Single-domain antibody designs against an Okeania response regulator

The binder covered one face of a helix and the edge of the adjoining β-sheet on a response regulator from an unclassified Okeania. This surface mixed exposed hydrophobic side chains with polar and charged ones. The binder was a 116-residue nanobody (VHH), numbered sequentially along its chain rather than by an antibody convention. Binding was never measured: every structure and outcome described here was a computed prediction.

Target sequence, possibly one domain of the full protein: MKSETILIVDNSITVRQLLSMTFIKAGYQVEVAKDGLEVWKKLPNNLHVDLISLNIEMPRMNGQELAWKIRKDSKLQNLPIVFMTSRGTSRMGLAIEQLVKNCAYMTKPYVEEKVLETVKNLLKK

Starting nanobody: QVQLVESGGGLVQPGGRLRLSCAASGFKLPILLSQWYRQSPGTERELVAAIYYSSNTPDYGDSVKGRFTISRDNAKTTVYLEMNSLKPEDTATYYCSAVDRRGQYWGRGTQVTVSS

In the starting model, the binder's CDR1 residues Leu32 and Leu33 rested on target Ile24, and Val99 of CDR3 lay against target Met21 and Ile24. CDR2 reached the target strand carrying Val30, Glu31 and Val32, while framework Leu47 covered target Ile13 and Gln17. Each design was made from, and compared with, the best design up to that point, called the parent sequence.

Design 1. The edit Y52L replaced a CDR2 tyrosine that hydrogen-bonded to target Gln17 and Ser20 and packed against Ser20, Val30 and Val32. The modelled interface improved, and this design became the parent sequence. Leu52 lay along target Val30, Glu31 and Val32. Binder Ser54 lost its hydrogen bonds to the Val30 backbone and Glu31, but binder Ala50 now touched target Gln17 and binder Asp59 formed a hydrogen bond to it. A smaller aliphatic side chain probably suited the two valines and left Gln17 free for other partners, which may have outweighed the lost polar contacts.

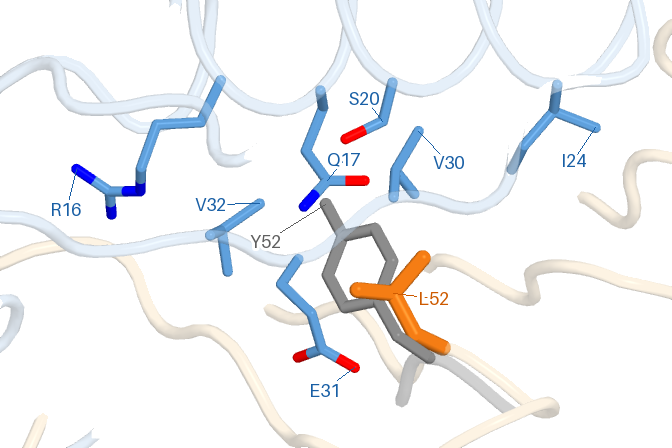
Y52L near target Gln17, Ser20, Val30, Glu31 and Val32, with the old side chain in gray, the new one in orange and target residues in blue. In every panel, a dashed line is a polar contact in that particular model; a bond that most other predictions lack is treated as absent in the text.

Design 2. Arg101 in CDR3, which in the parent sequence lay against target Met1, was changed by R101I. The modelled interface deteriorated sharply, and the edit was dropped. Ile101 no longer reached Met1 and only grazed target Ile24, Lys25 and Gly27. A branched hydrophobic residue may have been poorly suited to this peripheral site, where it found little to bury against, although the contacts alone did not account for so large an effect.

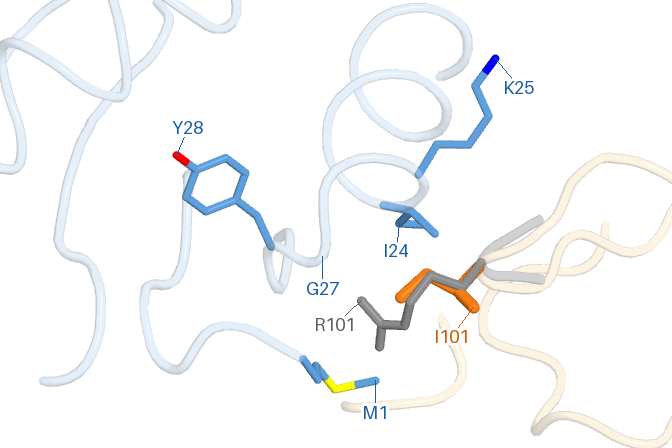
R101I beside target Met1, Ile24, Lys25 and Gly27.

Design 3. L33F put an aromatic ring in place of a CDR1 leucine that contacted target Ile24. A large deterioration of the modelled interface followed, so leucine was retained. Phe33 sat against target Gln17 and Met21 instead of Ile24. Two other contacts disappeared: binder Leu52 left target Val32, and binder Asp59 lost its hydrogen bond to Gln17. The ring was probably too bulky for the space over the helix and disturbed the fit of CDR2 as well.

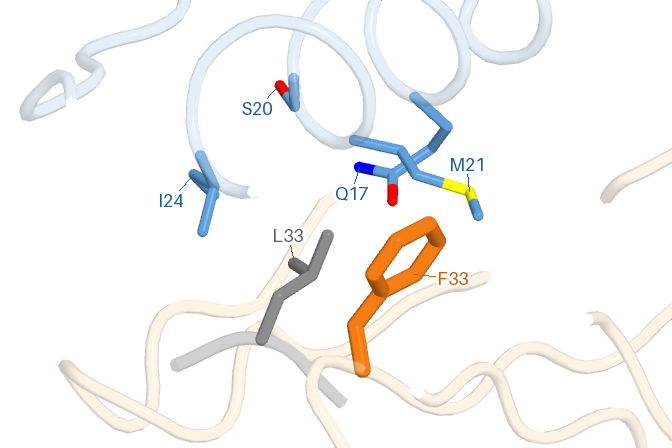
L33F with target Gln17, Ser20, Met21 and Ile24.

Design 4. L32A shortened the neighbouring CDR1 leucine, which also rested on target Ile24. The modelled interface improved, and the edit was carried forward in the new parent sequence. Ala32 still touched Ile24, while binder Thr57 lost its hydrogen bond to target Glu31. No gained contact explained the result. A methyl group may have been enough to meet Ile24, with the rest of the leucine adding only bulk.

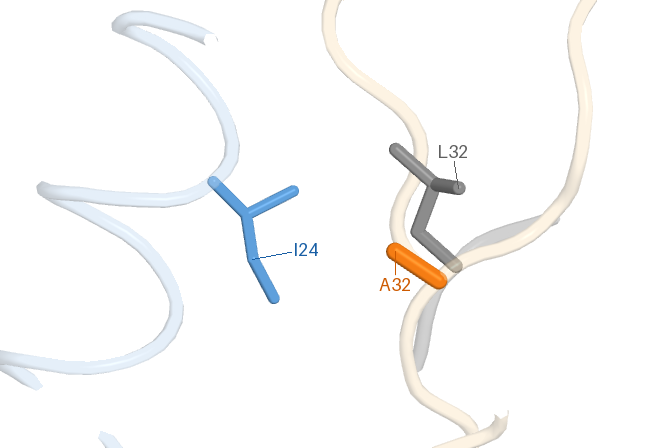
L32A next to target Ile24.

Design 5. S55K introduced a lysine at a CDR2 serine that hydrogen-bonded to target Glu31. Here the modelled interface deteriorated severely, and the parent sequence was kept. The nanobody could not be placed on the target with confidence, so no new contacts could be assigned. A lysine near a glutamate might have been expected to form a salt bridge, but complementary charge was not sufficient. The long, charged side chain may have been hard to accommodate at the sheet edge.

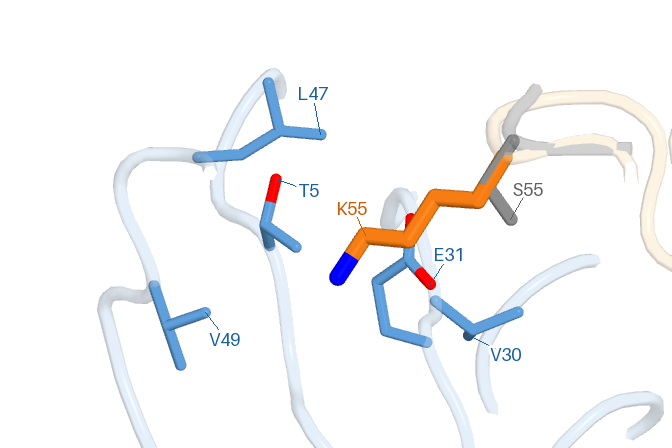
S55K laid onto the parent sequence's pose, near target Thr5, Val30, Glu31, Leu47 and Val49.

Design 6. A50V enlarged the CDR2 alanine that sat against target Gln17. The modelled interface deteriorated, and the edit was not kept. Val50 still contacted Gln17, but the hydrogen bond from binder Asp59 to that glutamine was lost. The two extra methyl groups probably crowded Gln17 and spoiled its polar pairing.

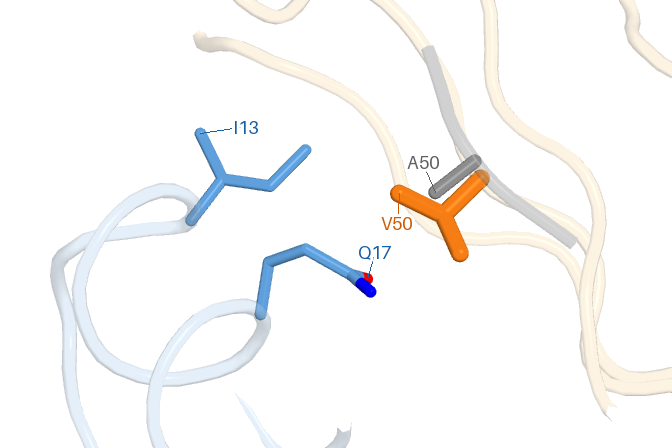
A50V near target Ile13 and Gln17.

Design 7. Four edits were made together: S54R and D59E in CDR2, and D100N and G103D in CDR3. Ser54 had only brushed target Gln29, Val30 and Glu31, whereas Asp59 contacted target Ile13, formed a salt bridge with Arg16 and hydrogen-bonded to Gln17. Asp100 lay loosely by target Ile24 and Lys25, and Gly103 by Lys25. With this set the modelled interface improved, and all four edits entered the parent sequence. Arg54 hydrogen-bonded to target Thr5 and lay against Gln29. Glu59 preserved the interactions of the aspartate and added packing against target Arg16 and Val32. Asn100 and Asp103 stayed as marginal as their predecessors. The greater reach of the two CDR2 side chains was a plausible explanation, but no single edit could be credited.

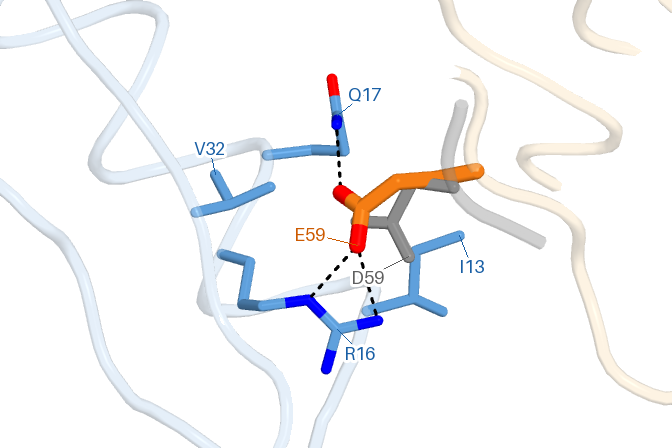
D59E among target Ile13, Arg16, Gln17 and Val32.

Design 8. R101Q removed the charge from a CDR3 arginine that by now made only glancing contact with target Met1, Ile24, Lys25 and Gly27. The modelled interface was essentially unchanged, and the parent sequence stood. Gln101 skimmed the same four residues, suggesting that a positive charge was not needed here.

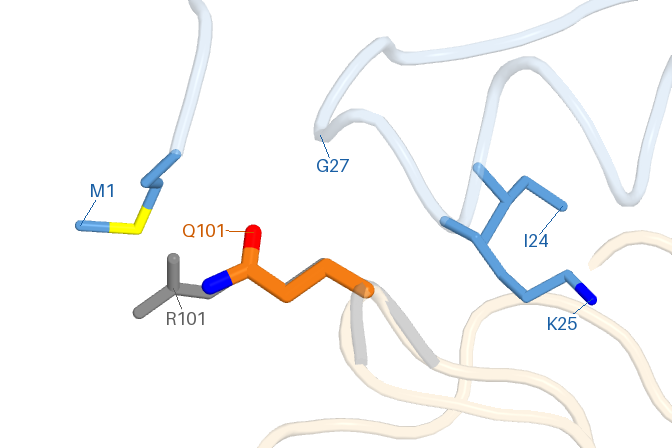
R101Q beside target Met1, Ile24, Lys25 and Gly27.

Design 9. S55I placed a branched hydrophobic residue at the CDR2 serine that hydrogen-bonded to target Glu31. This left the modelled interface about level with that of the parent sequence, and serine stayed. Ile55 packed against Glu31, and binder Thr57 regained its hydrogen bond to that glutamate, perhaps compensating for the missing hydroxyl. The serine's own bond therefore appeared dispensable, and its loss was unlikely to explain the result with lysine in design 5.

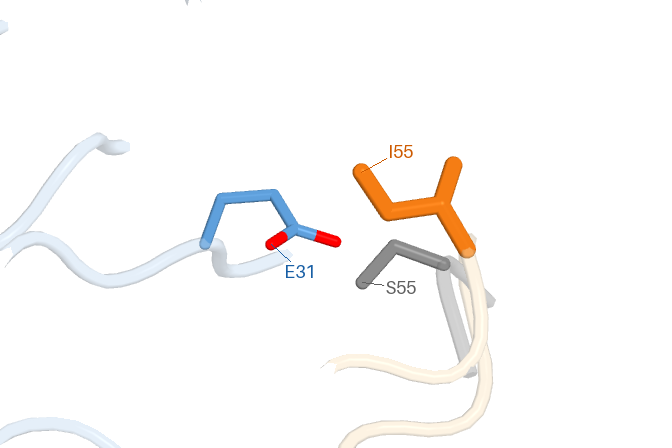
S55I next to target Glu31.

Design 10. R101K exchanged one basic residue for another at the CDR3 position loosely touching target Met1, Ile24, Lys25 and Gly27. No appreciable change in the modelled interface resulted, and the edit was not adopted. Lys101 remained near the last three of these residues. Binder Arg54 lost its hydrogen bond to target Thr5 without an evident penalty, which suggested that this bond contributed little on its own.

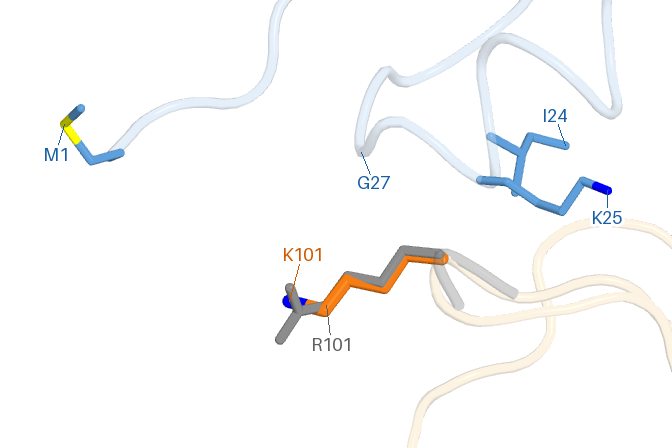
R101K with target Met1, Ile24, Lys25 and Gly27.

Design 11. L52I moved the branch point of the CDR2 leucine that lay along target Val30, Glu31 and Val32. The modelled interface held steady, and leucine remained in the parent sequence. Ile52 kept both valine contacts and gave up the one with Glu31. Covering the valines with a medium-sized aliphatic group seemed to matter more than its exact shape.

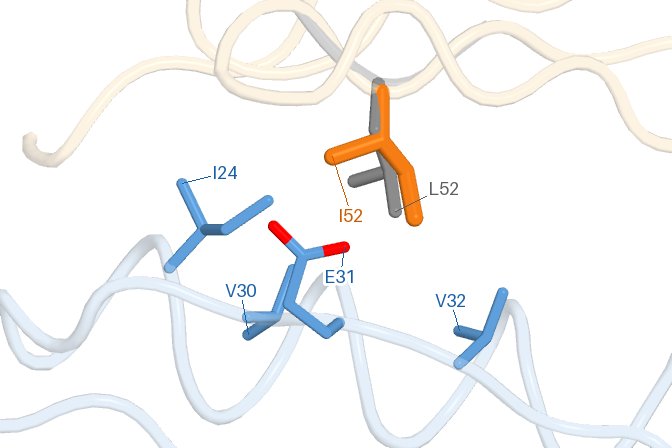
L52I near target Ile24, Val30, Glu31 and Val32.

Design 12. D103T neutralized a CDR3 aspartate that was only marginally in contact with target Lys25. The modelled interface neither improved nor deteriorated, so the parent sequence was retained. Thr103 was just as loosely placed. The aspartate had formed no salt bridge with Lys25, so there was probably little to lose.

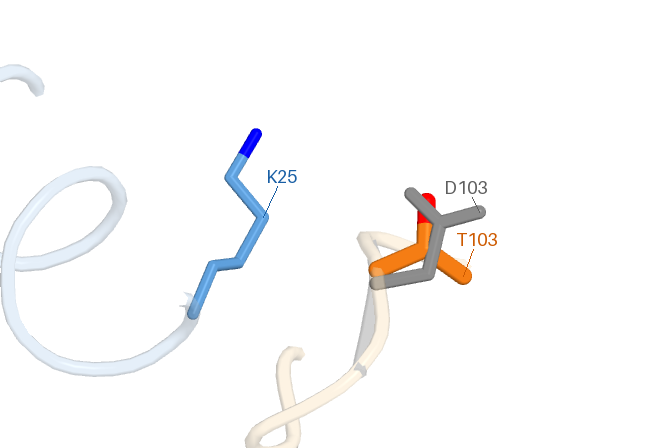
D103T beside target Lys25.

Design 13. L33R, R54S, S55T and R102Y were combined across the three CDRs. In the parent sequence, Leu33 rested on target Ile24, Arg54 hydrogen-bonded to Thr5 and lay against Gln29, Ser55 hydrogen-bonded to Glu31, and Arg102 just reached Lys25. The modelled interface deteriorated greatly, and all four edits were discarded. No reliable binding pose emerged. Putting a charged arginine against hydrophobic Ile24 was a likely contributor, given the sensitivity of position 33 in design 3, but the edits were not separated.

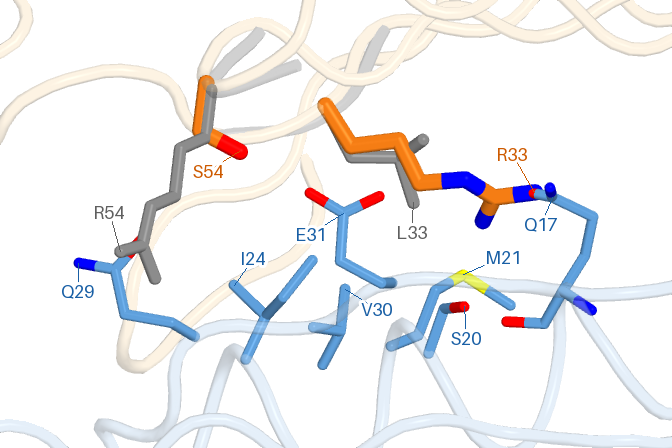
L33R and R54S laid onto the parent sequence's pose, near target Gln17, Ser20, Met21, Ile24, Gln29, Val30 and Glu31.

Design 14. D103G restored the original glycine in place of the CDR3 aspartate at the fringe of target Lys25. The modelled interface stayed much the same, and the parent sequence was not replaced. Gly103 likewise made little contact with Lys25. This reversion indicated that G103D had probably added little to the gain in design 7.

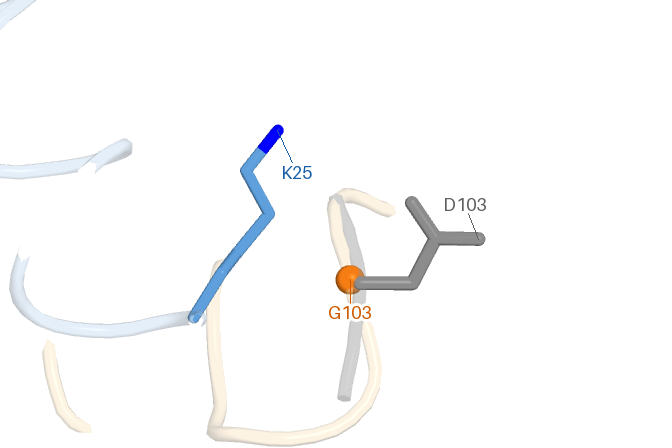
D103G next to target Lys25.

Design 15. R101E reversed the charge of the CDR3 arginine that skimmed target Met1, Ile24, Lys25 and Gly27. Once more the modelled interface showed no clear change, and arginine was kept. Glu101 lay against Met1 and hydrogen-bonded to its backbone, and binder Lys65 was no longer close to the like-charged target Lys34. Neither change brought a net benefit. Position 101 thus accepted long polar residues of any charge, although isoleucine had been tested in an earlier parent sequence and was not strictly comparable.

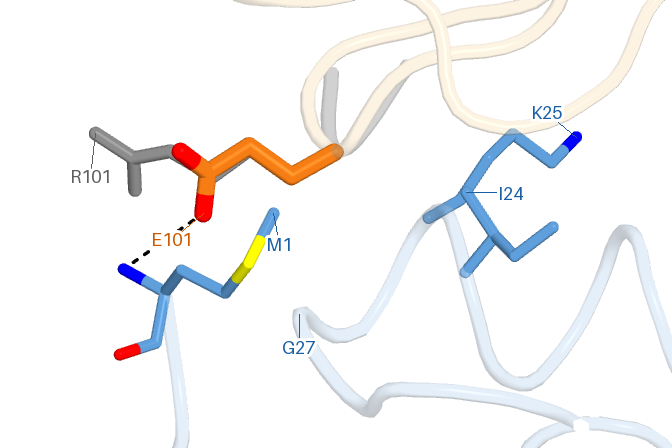
R101E near target Met1, Ile24, Lys25 and Gly27.

The best overall was design 7, which carried L32A, Y52L, S54R, D59E, D100N and G103D. Its modelled interface was greatly improved over the starting one and was predicted with confidence.

Final sequence: QVQLVESGGGLVQPGGRLRLSCAASGFKLPIALSQWYRQSPGTERELVAAILYRSNTPEYGDSVKGRFTISRDNAKTTVYLEMNSLKPEDTATYYCSAVNRRDQYWGRGTQVTVSS

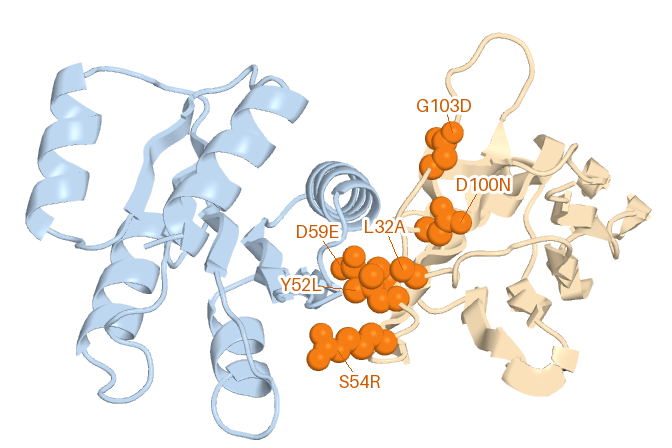
The whole final complex, with the target in pale blue, the binder in pale orange and the side chains that differ from the start as orange spheres.

Taken together, the predictions favored aliphatic side chains of modest size over the target's hydrophobic patches. Target Ile24 was best met by alanine at binder position 32 and leucine at 33, with binder Val99 covering both Ile24 and Met21. Target Val30 and Val32 suited leucine or isoleucine at position 52 better than tyrosine. Around target Gln17, the favored arrangement was a small Ala50 and an acidic residue at 59 that bonded to both Gln17 and Arg16. Binder Gln35 also hydrogen-bonded to Gln17 and Leu47 covered Ile13 and Gln17, though neither was varied. Arg54 and Glu59 belonged to a favorable set of edits whose individual shares remained unknown.

The periphery was more permissive: the predictions accepted serine or isoleucine at 55, several long polar residues at 101, and aspartate, threonine or glycine at 103. They disfavored phenylalanine and possibly arginine at 33, valine at 50, lysine at 55 and isoleucine at 101. Above all, they favored keeping bulk away from target Gln17, since both edits that broke its hydrogen bond to binder position 59 made the modelled interface deteriorate.